# Substitutions in a minibinder against phosphoribosyl-ATP pyrophosphohydrolase

The target is phosphoribosyl-ATP pyrophosphohydrolase from Mitsuokella.

Target sequence: MWGDGMKIYTERDLPMPVLHDKHQTYDANTSVRTWFQKLQEEVVEAHEKAVYYQLAGEDDEERRAGLAEELTDIKTVCETYLHALGYDGCERAAIQRQVNEKNKRRGYLMPFTSTMSTEKGGEGR

Starting binder sequence: DDNPEADDKLANSAGETGLSLPENKDKLTRLFKVLKKLVHRKLDAEFDFINASMAGDSKAAGAAAAKAYITGQKITATLITMTFTIMHIIRNQQ

The predicted pose of the binder on its target:
């Protein structure tokens, strides 16, 4: 299942595209305006949950879970838009693998080392 | 929603003081609802501007640009009011 020490994302690891809500259908005819309005609405909802989480304190599991759900709603809107743009599940998984490889190549998938954090004498910066 | 005057008043209420902890929490919830409406409205104006500009309708493009600008100012005011409301919640908890 694992290649080069990285998880290999397949179609079943992706959010499921949403076909409608109680107000509208989400398909190839849905406008760019609607997609970005929906995306920004979910970002505002996540922002609200993040504030409630911070105000409640970092050990509030319920508020942390609420924030995680809103962040997952953002991922779902993005996947739904990709599906509406005509990318099937295999194609969407391939895009995720490309992004993962890009970030790996840049070194962003591993923690900083003490040598990379060389500002030892720069305490207070 | 259909009370923009009340939304504007709320968005510009950073100077309000003396609210209890529950009242400030309710105000914060209402501010996030206003913010959601405003970001929707700003995107509407921005796409109206693009469409009017592509159609060569300079009057409609100008009106849409002005609406986008004014809506952006209301977003900023709402965010400032939210910051002060959060500050009041923190102080209420002390």
């Amino acid at each position: 299942m694992w290649g080069d020490g990285m998880k290999i994302y397949t179609e079943r690891d992706l959010p499921m595209p949403v076909l409608h809500d109680k107000h509208q259908t989400y398909d190839a005819n849905t406008s760019v305006r609607t997609w970005f309005q929906k995306l920004q609405e979910e970002v505002v909802e996540a922002h609200e949950k993040a504030v409630y989480y911070q105000l409640a304190g970092e050990d509030d599991e319920e508020r942390r879970a609420g924030l995680a759900e809103e962040l997952t709603d953002i991922k779902t809107v993005c996947e739904t838009y990709l599906h509406a743009l005509g990318y099937d599940g295999c194609e969407r998984a391939a895009i995720q693998r490309q992004v993962n490889e890009k970030n790996k190549r840049r070194g962003y998938l591993m923690p900083f080392t003490s040598t990379m954090s060389t500002e030892k004498g720069g305490e207070g910066r | 929603d259909d009370n923009p005057e009340a939304d504007d008043k709320l968005a510009n209420s950073a100077g309000e003081t003396g609210l209890s902890l529950p009242e400030n929490k309710d105000k914060l919830t209402r501010l996030f609802k206003v913010l959601k409406k405003l970001v929707h409205r700003k995107l509407d104006a921005e796409f109206d501007f693009i469409n009017a500009s592509m159609a060569g309708d300079s009057k409609a493009a100008g009106a849409a640009a002005a609406k986008a600008y004014i809506t952006g100012q209301k977003i900023t005011a709402t965010l400032i009011t939210m910051t002060f409301t959060i500050m009041h919640i923190i102080r209420n908890q002390q």

No experiment underlies the structures or binding outcomes described here; all are computed predictions.

1. Following K36M and L43G, the target is predicted to be bound far worse than by the template, the best design so far and here the starting one. On binder helix 2, K36 lies against target E41 and V44 and forms a salt bridge with E45, while binder L43 rests on target F36, Q37 and Q40. Methionine removes the charge and glycine the whole side chain, besides favouring helices poorly. Either loss could explain why the mutant has no reliable binding mode.

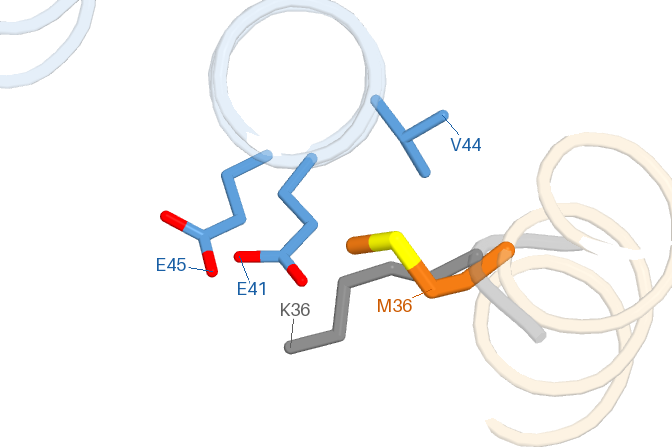
K36M beside target E41, V44 and E45, with the old side chain in gray, the new one in orange and target residues in blue. Only one of the repeated predictions is pictured each time, with dashes for its possible hydrogen bonds; the text counts only contacts that most of the models share.

2. L43W and A77K, applied to the template, yield a far looser binder in the prediction. Tryptophan is much bulkier than the leucine that fits against target F36, Q37 and Q40, and may crowd that site. Binder A77, on helix 3, has no persistent contact with the target, although a lysine there could disturb the binder's own fold. The mutant cannot be placed with confidence, so both explanations remain open.

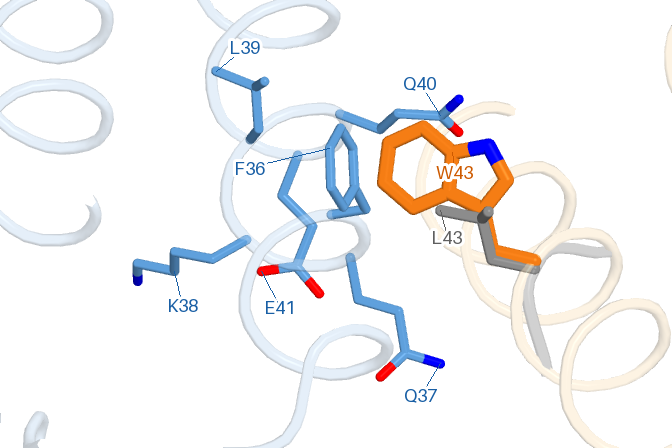
L43W, superimposed on the template's pose, with target F36, Q37, Q40 and their neighbours.

3. For the L43Y and I89L mutant, the prediction is this: it binds the target far worse. Tyrosine brings a rigid ring and a hydroxyl to the leucine site beside target F36. On binder helix 3, I89 leans on target L55, and leucine preserves its size and hydrophobicity. The aromatic substitution is thus the likelier cause, but neither is tested alone and the new contacts are uncertain.

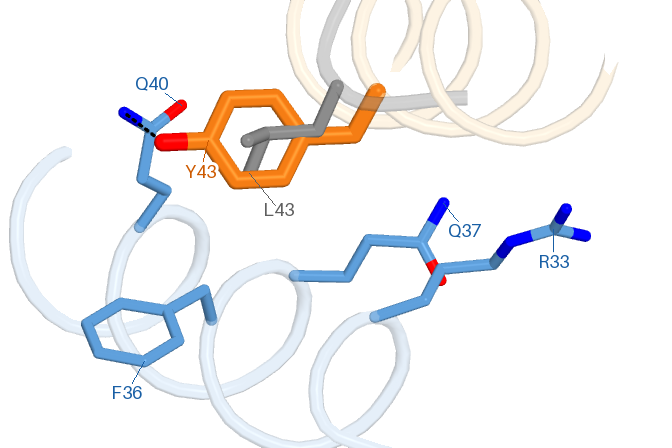
L43Y with target R33, F36, Q37 and Q40.

4. The predicted interaction between the target and the F32V and F47R mutant suffers greatly. These phenylalanines lie towards opposite ends of binder helix 2, F32 covering target H47, E48 and V51, and F47 covering target V32 and R33. Valine offers much less surface, and arginine would bring a positive charge near target R33. Both could contribute to the absence of a well-defined complex.

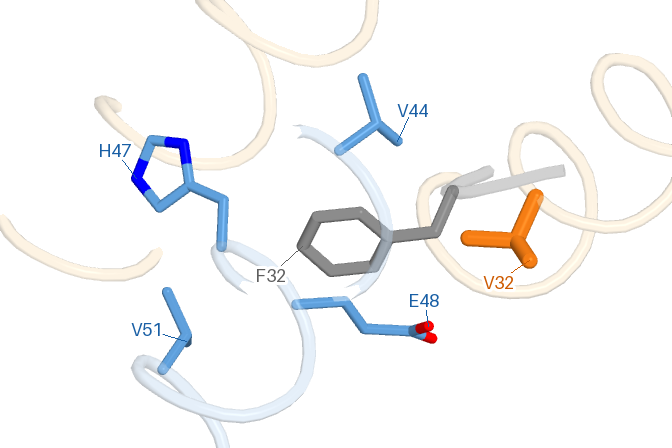
F32V with target V44, H47, E48 and V51.

5. Following D48L and I90V, the target is expected to be bound worse than by the template. Binder D48, on helix 2, forms a salt bridge with target R33, which leucine cannot reproduce. Binder I90, on helix 3, touches target L55, and valine is one carbon shorter. Lost charge pairing, reduced packing or both may be responsible, though the mutant's position on the target is unresolved.

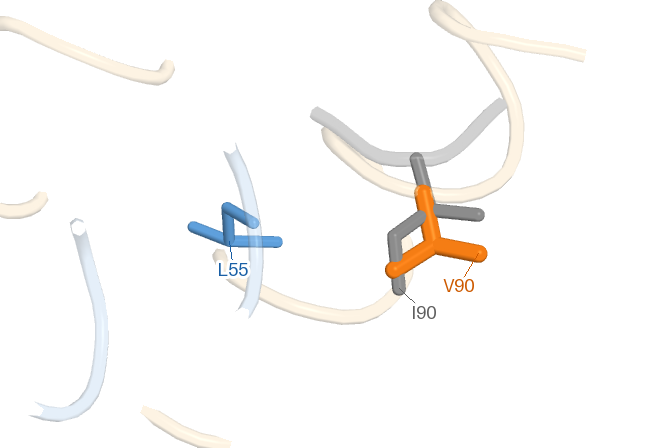
I90V with target L55.

6. F47L and N51S together yield a binder predicted to hold the target more loosely. Both lie on helix 2, where binder F47 meets target V32 and R33 and binder N51 only grazes R33. No dependable structure of the complex emerges. Leucine remains hydrophobic but lacks the flat face that can lie along an arginine, which suggests a role for the ring without excluding an effect of the serine.

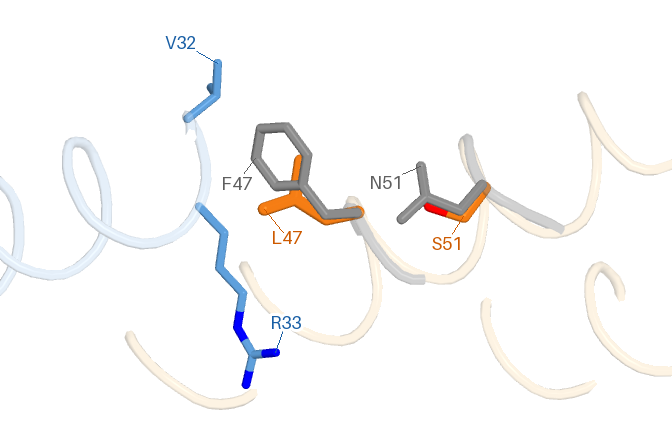
F47L and N51S with target V32 and R33.

7. With the L43M and D44N mutant, the computed result is weaker binding. Both helix 2 substitutions are conservative, yet the binding mode becomes uncertain. Binder D44 forms a salt bridge with target R33 and a hydrogen bond with Q37; asparagine can still hydrogen-bond but carries no charge. Methionine, more flexible than leucine, may also fit less snugly against target F36, Q37 and Q40.

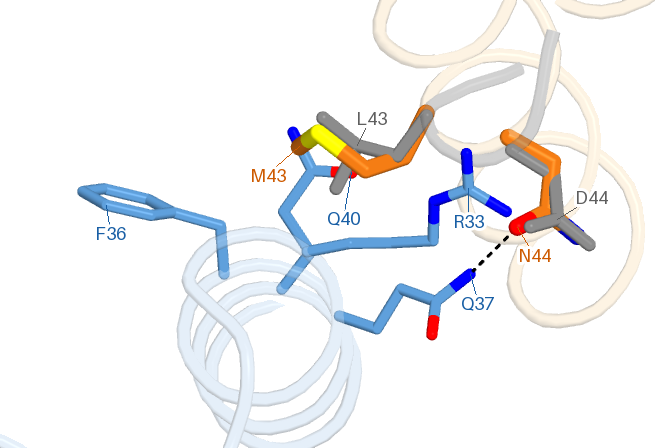
L43M and D44N with target R33, F36, Q37 and Q40.

8. The modelled interaction between the target and the T29H and N51D mutant benefits. Early in helix 2, binder H29 hydrogen-bonds to target E48, whereas T29 bonded to target Y52. At the other end, D51 turns a marginal contact into a salt bridge with target R33, joining binder D44 and D48. Packing is lost between binder L28 and target Y52, and between binder F32 and target V51. The new polar contacts plausibly outweigh these losses, although their shares cannot be separated. This mutant becomes the template.

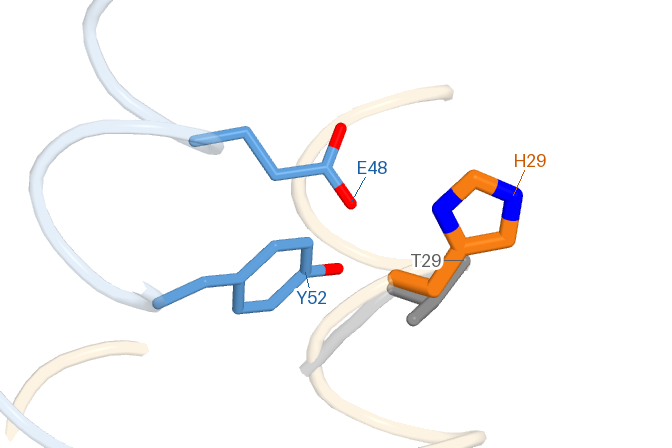
T29H with target E48 and Y52.

9. Following F32N and H40L, the target is predicted to be bound far worse than by the new template. Asparagine puts a small polar group in place of the ring lying on target H47 and E48. In the middle of helix 2, binder H40 packs against target Q37 and hydrogen-bonds to it, and the leucine side chain cannot form such bonds. Either change could account for the failure to settle into a credible complex.

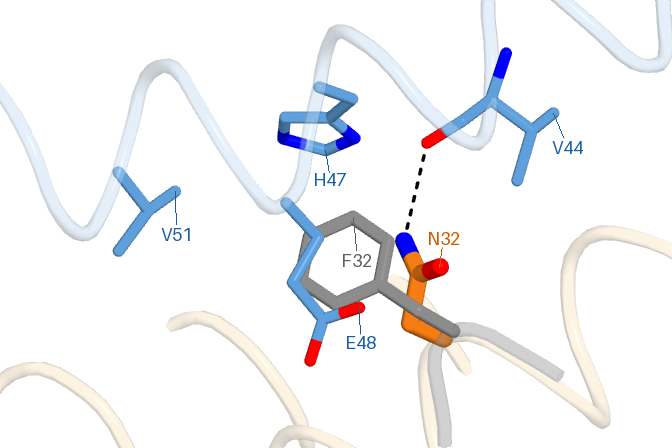
F32N with target V44, H47, E48 and V51.

10. V39L and L43W, introduced into the template, yield a much looser predicted binder. Binder V39 only brushes target Q40 and V44 in this template, one helical turn from binder L43. Enlarging both side chains may hold helix 2 away from the target, though the mutant's placement is too uncertain to show this. Tryptophan at binder position 43 has now fared badly with different partner substitutions, which casts suspicion on its bulk.

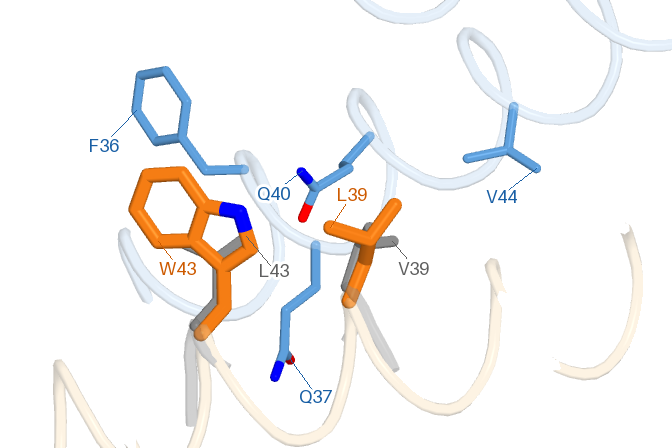
L43W and V39L with target F36, Q37, Q40 and V44.

11. For the H29T and H40R mutant, the prediction is that it binds the target worse. Restoring binder T29 exchanges the hydrogen bond to target E48 for the original one to Y52, and binder L28 regains its contact with Y52. Binder R40 keeps the packing and backbone hydrogen bond with target Q37, loses the other hydrogen bonding to it, and gains a salt bridge with target E41. An added salt bridge therefore does not ensure improvement, and the contacts do not reveal which histidine is missed.

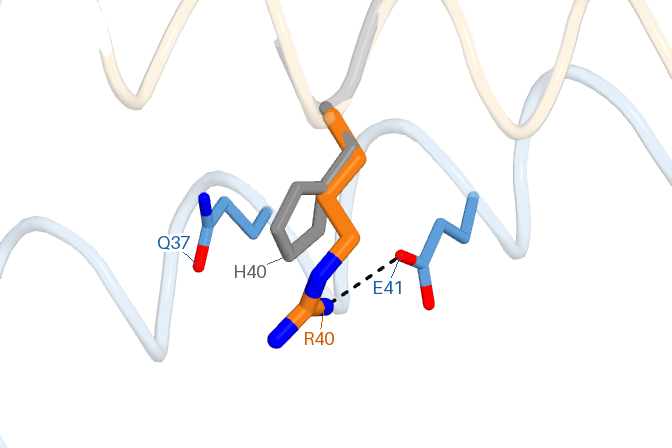
H40R with target Q37 and E41.

12. The computed interaction between the target and the H29S and F47E mutant suffers severely. Serine may be too short to reach target E48 as binder H29 does. Glutamate at binder position 47 could in principle pair with target R33, but it removes the ring covering V32 and R33 and adds charge beside binder D44, D48 and D51. No trustworthy arrangement is found, so lost packing and repulsion among these acids remain conjectures.

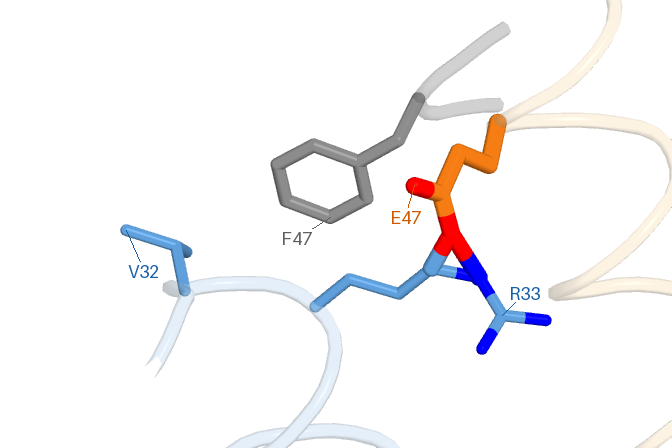
F47E with target V32 and R33.

13. Following D44E and D48Y, the target is expected to be bound far less well than by the template. Binder E44 retains its charge but only skims target R33 and Q37, without the salt bridge and hydrogen bond of D44. Binder Y48 makes no lasting contact, and even the unchanged D51 loses its salt bridge. The acidic cluster thus releases target R33, which probably explains the decline and suggests that side-chain length matters alongside charge.

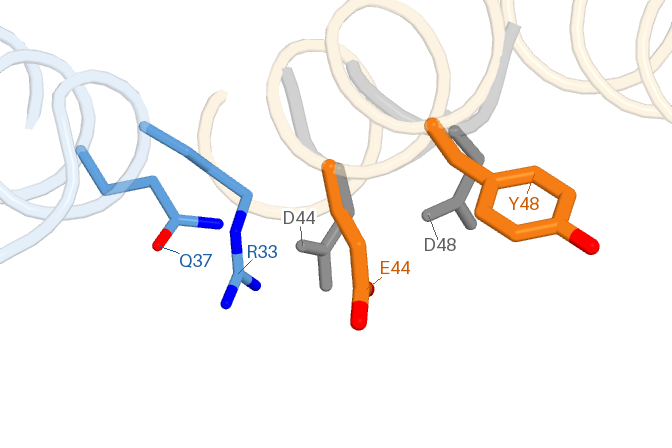
D44E and D48Y with target R33 and Q37.

14. F32S and L35G, applied together, yield a far looser binder in the model. Serine removes the ring that covers target H47 and E48, and glycine removes the side chain that meets target V44. Adjacent turns of binder helix 2 lose their hydrophobic surface, and glycine may also destabilise the helix. These effects are consistent with the lack of any well-supported binding mode.

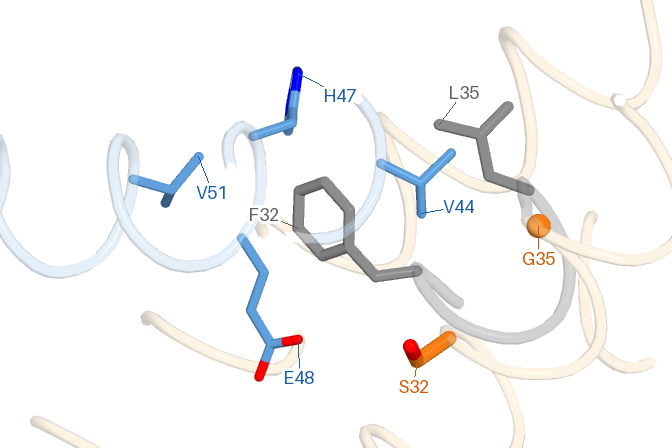
F32S and L35G with target V44, H47, E48 and V51.

15. With the M82I and H88R mutant, the predicted result is better binding. Both positions lie on binder helix 3. M82 makes only glancing contact with target H47, and I82 has no persistent contact; neither histidine nor arginine at binder position 88 steadily engages the target. Binder F32 does regain its packing against target V51. An indirect adjustment of the helices is possible, but the substituted residues' own contacts do not explain the gain. Both substitutions enter the template.

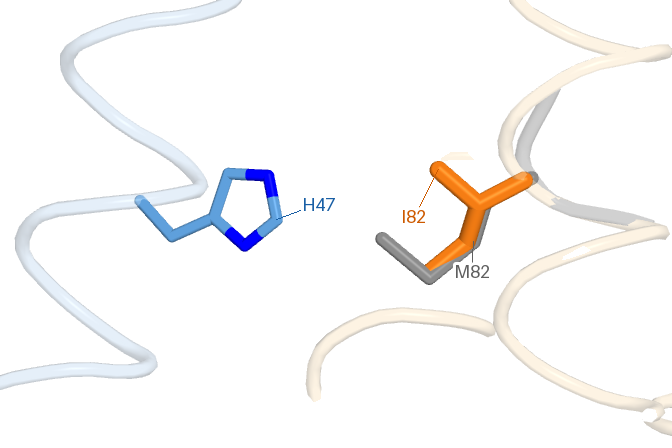
M82I with target H47.

16. The predicted interaction between the target and the L79Q and I86V mutant benefits. On binder helix 3, position 79 has no stable target contact before or after, while V86 only brushes target V51 and L55 where I86 packed against V51. Binder L28 returns to target Y52. The smaller valine might let the helices settle differently, but this is speculative and the glutamine may contribute. Both substitutions are carried forward.

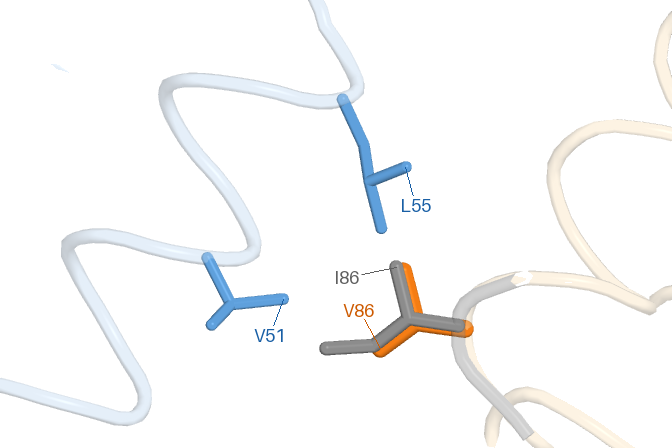
I86V with target V51 and L55.

17. Following V86E and I89Y, the target is predicted to be bound far worse than by the template. On helix 3, binder E86 packs against target V51, and binder Y89 maintains the contact with target L55, so a charge and a larger, more polar ring now face a hydrophobic patch. Binder L28 loses its packing with target Y52, as does binder K36 with target E45, and binder K25 approaches the like-charged target R63. The cost of stripping water from glutamate, together with these shifts, may explain the result.

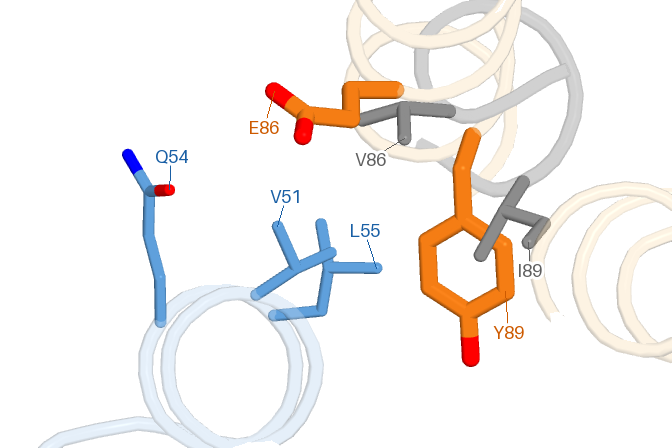
V86E and I89Y with target V51, Q54 and L55.

18. V39Y and D48W, applied to the template, yield a binder expected to be looser. Binder Y39 lies against target Q40 and V44, as valine does in this template, although binder K36 no longer packs against target E41. Binder W48 forfeits the salt bridge with target R33 and finds no steady replacement, and binder D51 loses its bridge too. The same secondary loss accompanies D48Y in mutant 13, suggesting that D48 helps to position the arginine.

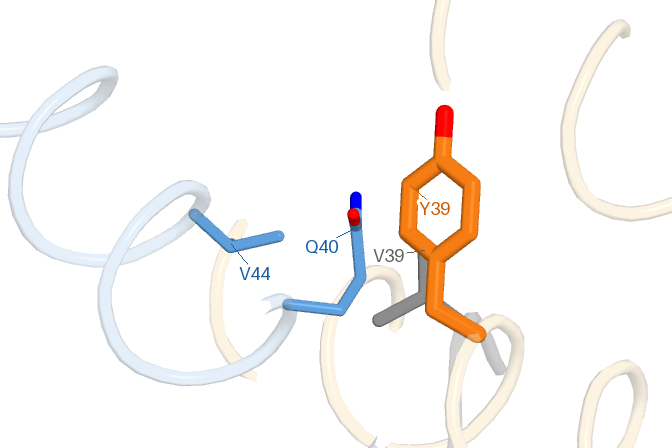
V39Y with target Q40 and V44.

19. For the K36Y and D51M mutant, the prediction is much weaker binding. Binder Y36 still lies against target V44 and E45, but gives up the salt bridge with E45 and the packing with E41. Binder M51 no longer engages target R33, and binder H40 loses its backbone hydrogen bond with target Q37. Removing charge pairs from both the middle and the end of helix 2 is the likely cause, with neither substitution isolated.

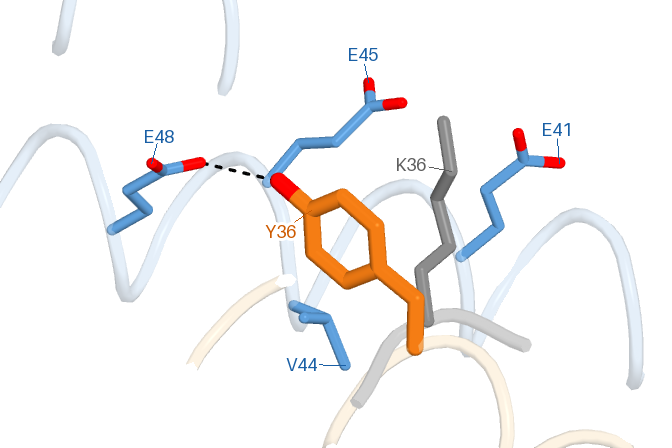
K36Y with target E41, V44, E45 and E48.

The best design overall is mutant 16, which carries T29H, N51D, L79Q, M82I, I86V and H88R. It is predicted to bind far better than the starting design, and its interface is modelled with confidence.

Final binder sequence: DDNPEADDKLANSAGETGLSLPENKDKLHRLFKVLKKLVHRKLDAEFDFIDASMAGDSKAAGAAAAKAYITGQKITATQITITFTVMRIIRNQQ

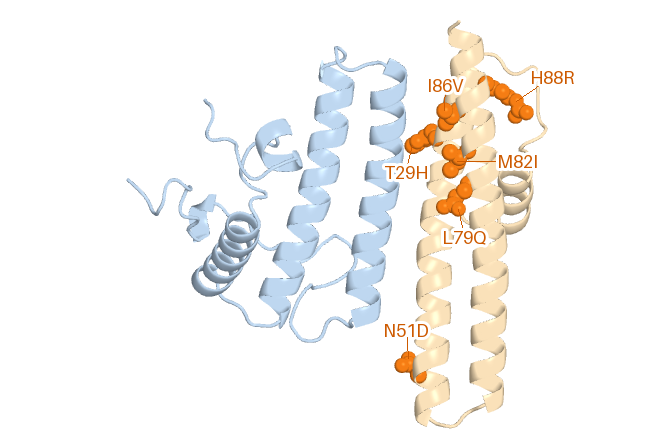
The final complex, with the target in pale blue, the binder in pale orange and side chains that differ from the start as orange spheres.

The predictions favour a binder whose helix 2 combines closely fitted hydrophobic side chains with complementary charges. Target R33 is best met by short acidic residues, binder D44, D48 and D51, alongside an aromatic F47 that also covers target V32. In the centre, the preferred binder residues are leucine at 43 against target F36, Q37 and Q40, a hydrogen-bonding histidine at 40 for target Q37, aliphatic L35 and V39 over target V44, and lysine at 36 to pair with target E45. Further along, the aromatic binder F32 covers target H47 and E48, and binder H29 hydrogen-bonds to that glutamate. Aliphatic side chains complete the interface, with binder L28 on target Y52 and binder I89 and I90 on target L55.

The predictions disfavour glycine or aromatic residues at binder position 43, loss of the rings at 32 and 47, replacement of K36 or the aspartates around target R33, and a charge facing target V51. They also favour some helix 3 substitutions that make little or no target contact. Because every mutant changes two residues, these preferences are inferred from pairs, and are firmest where different pairs agree, as at binder positions 32, 43, 47 and 48.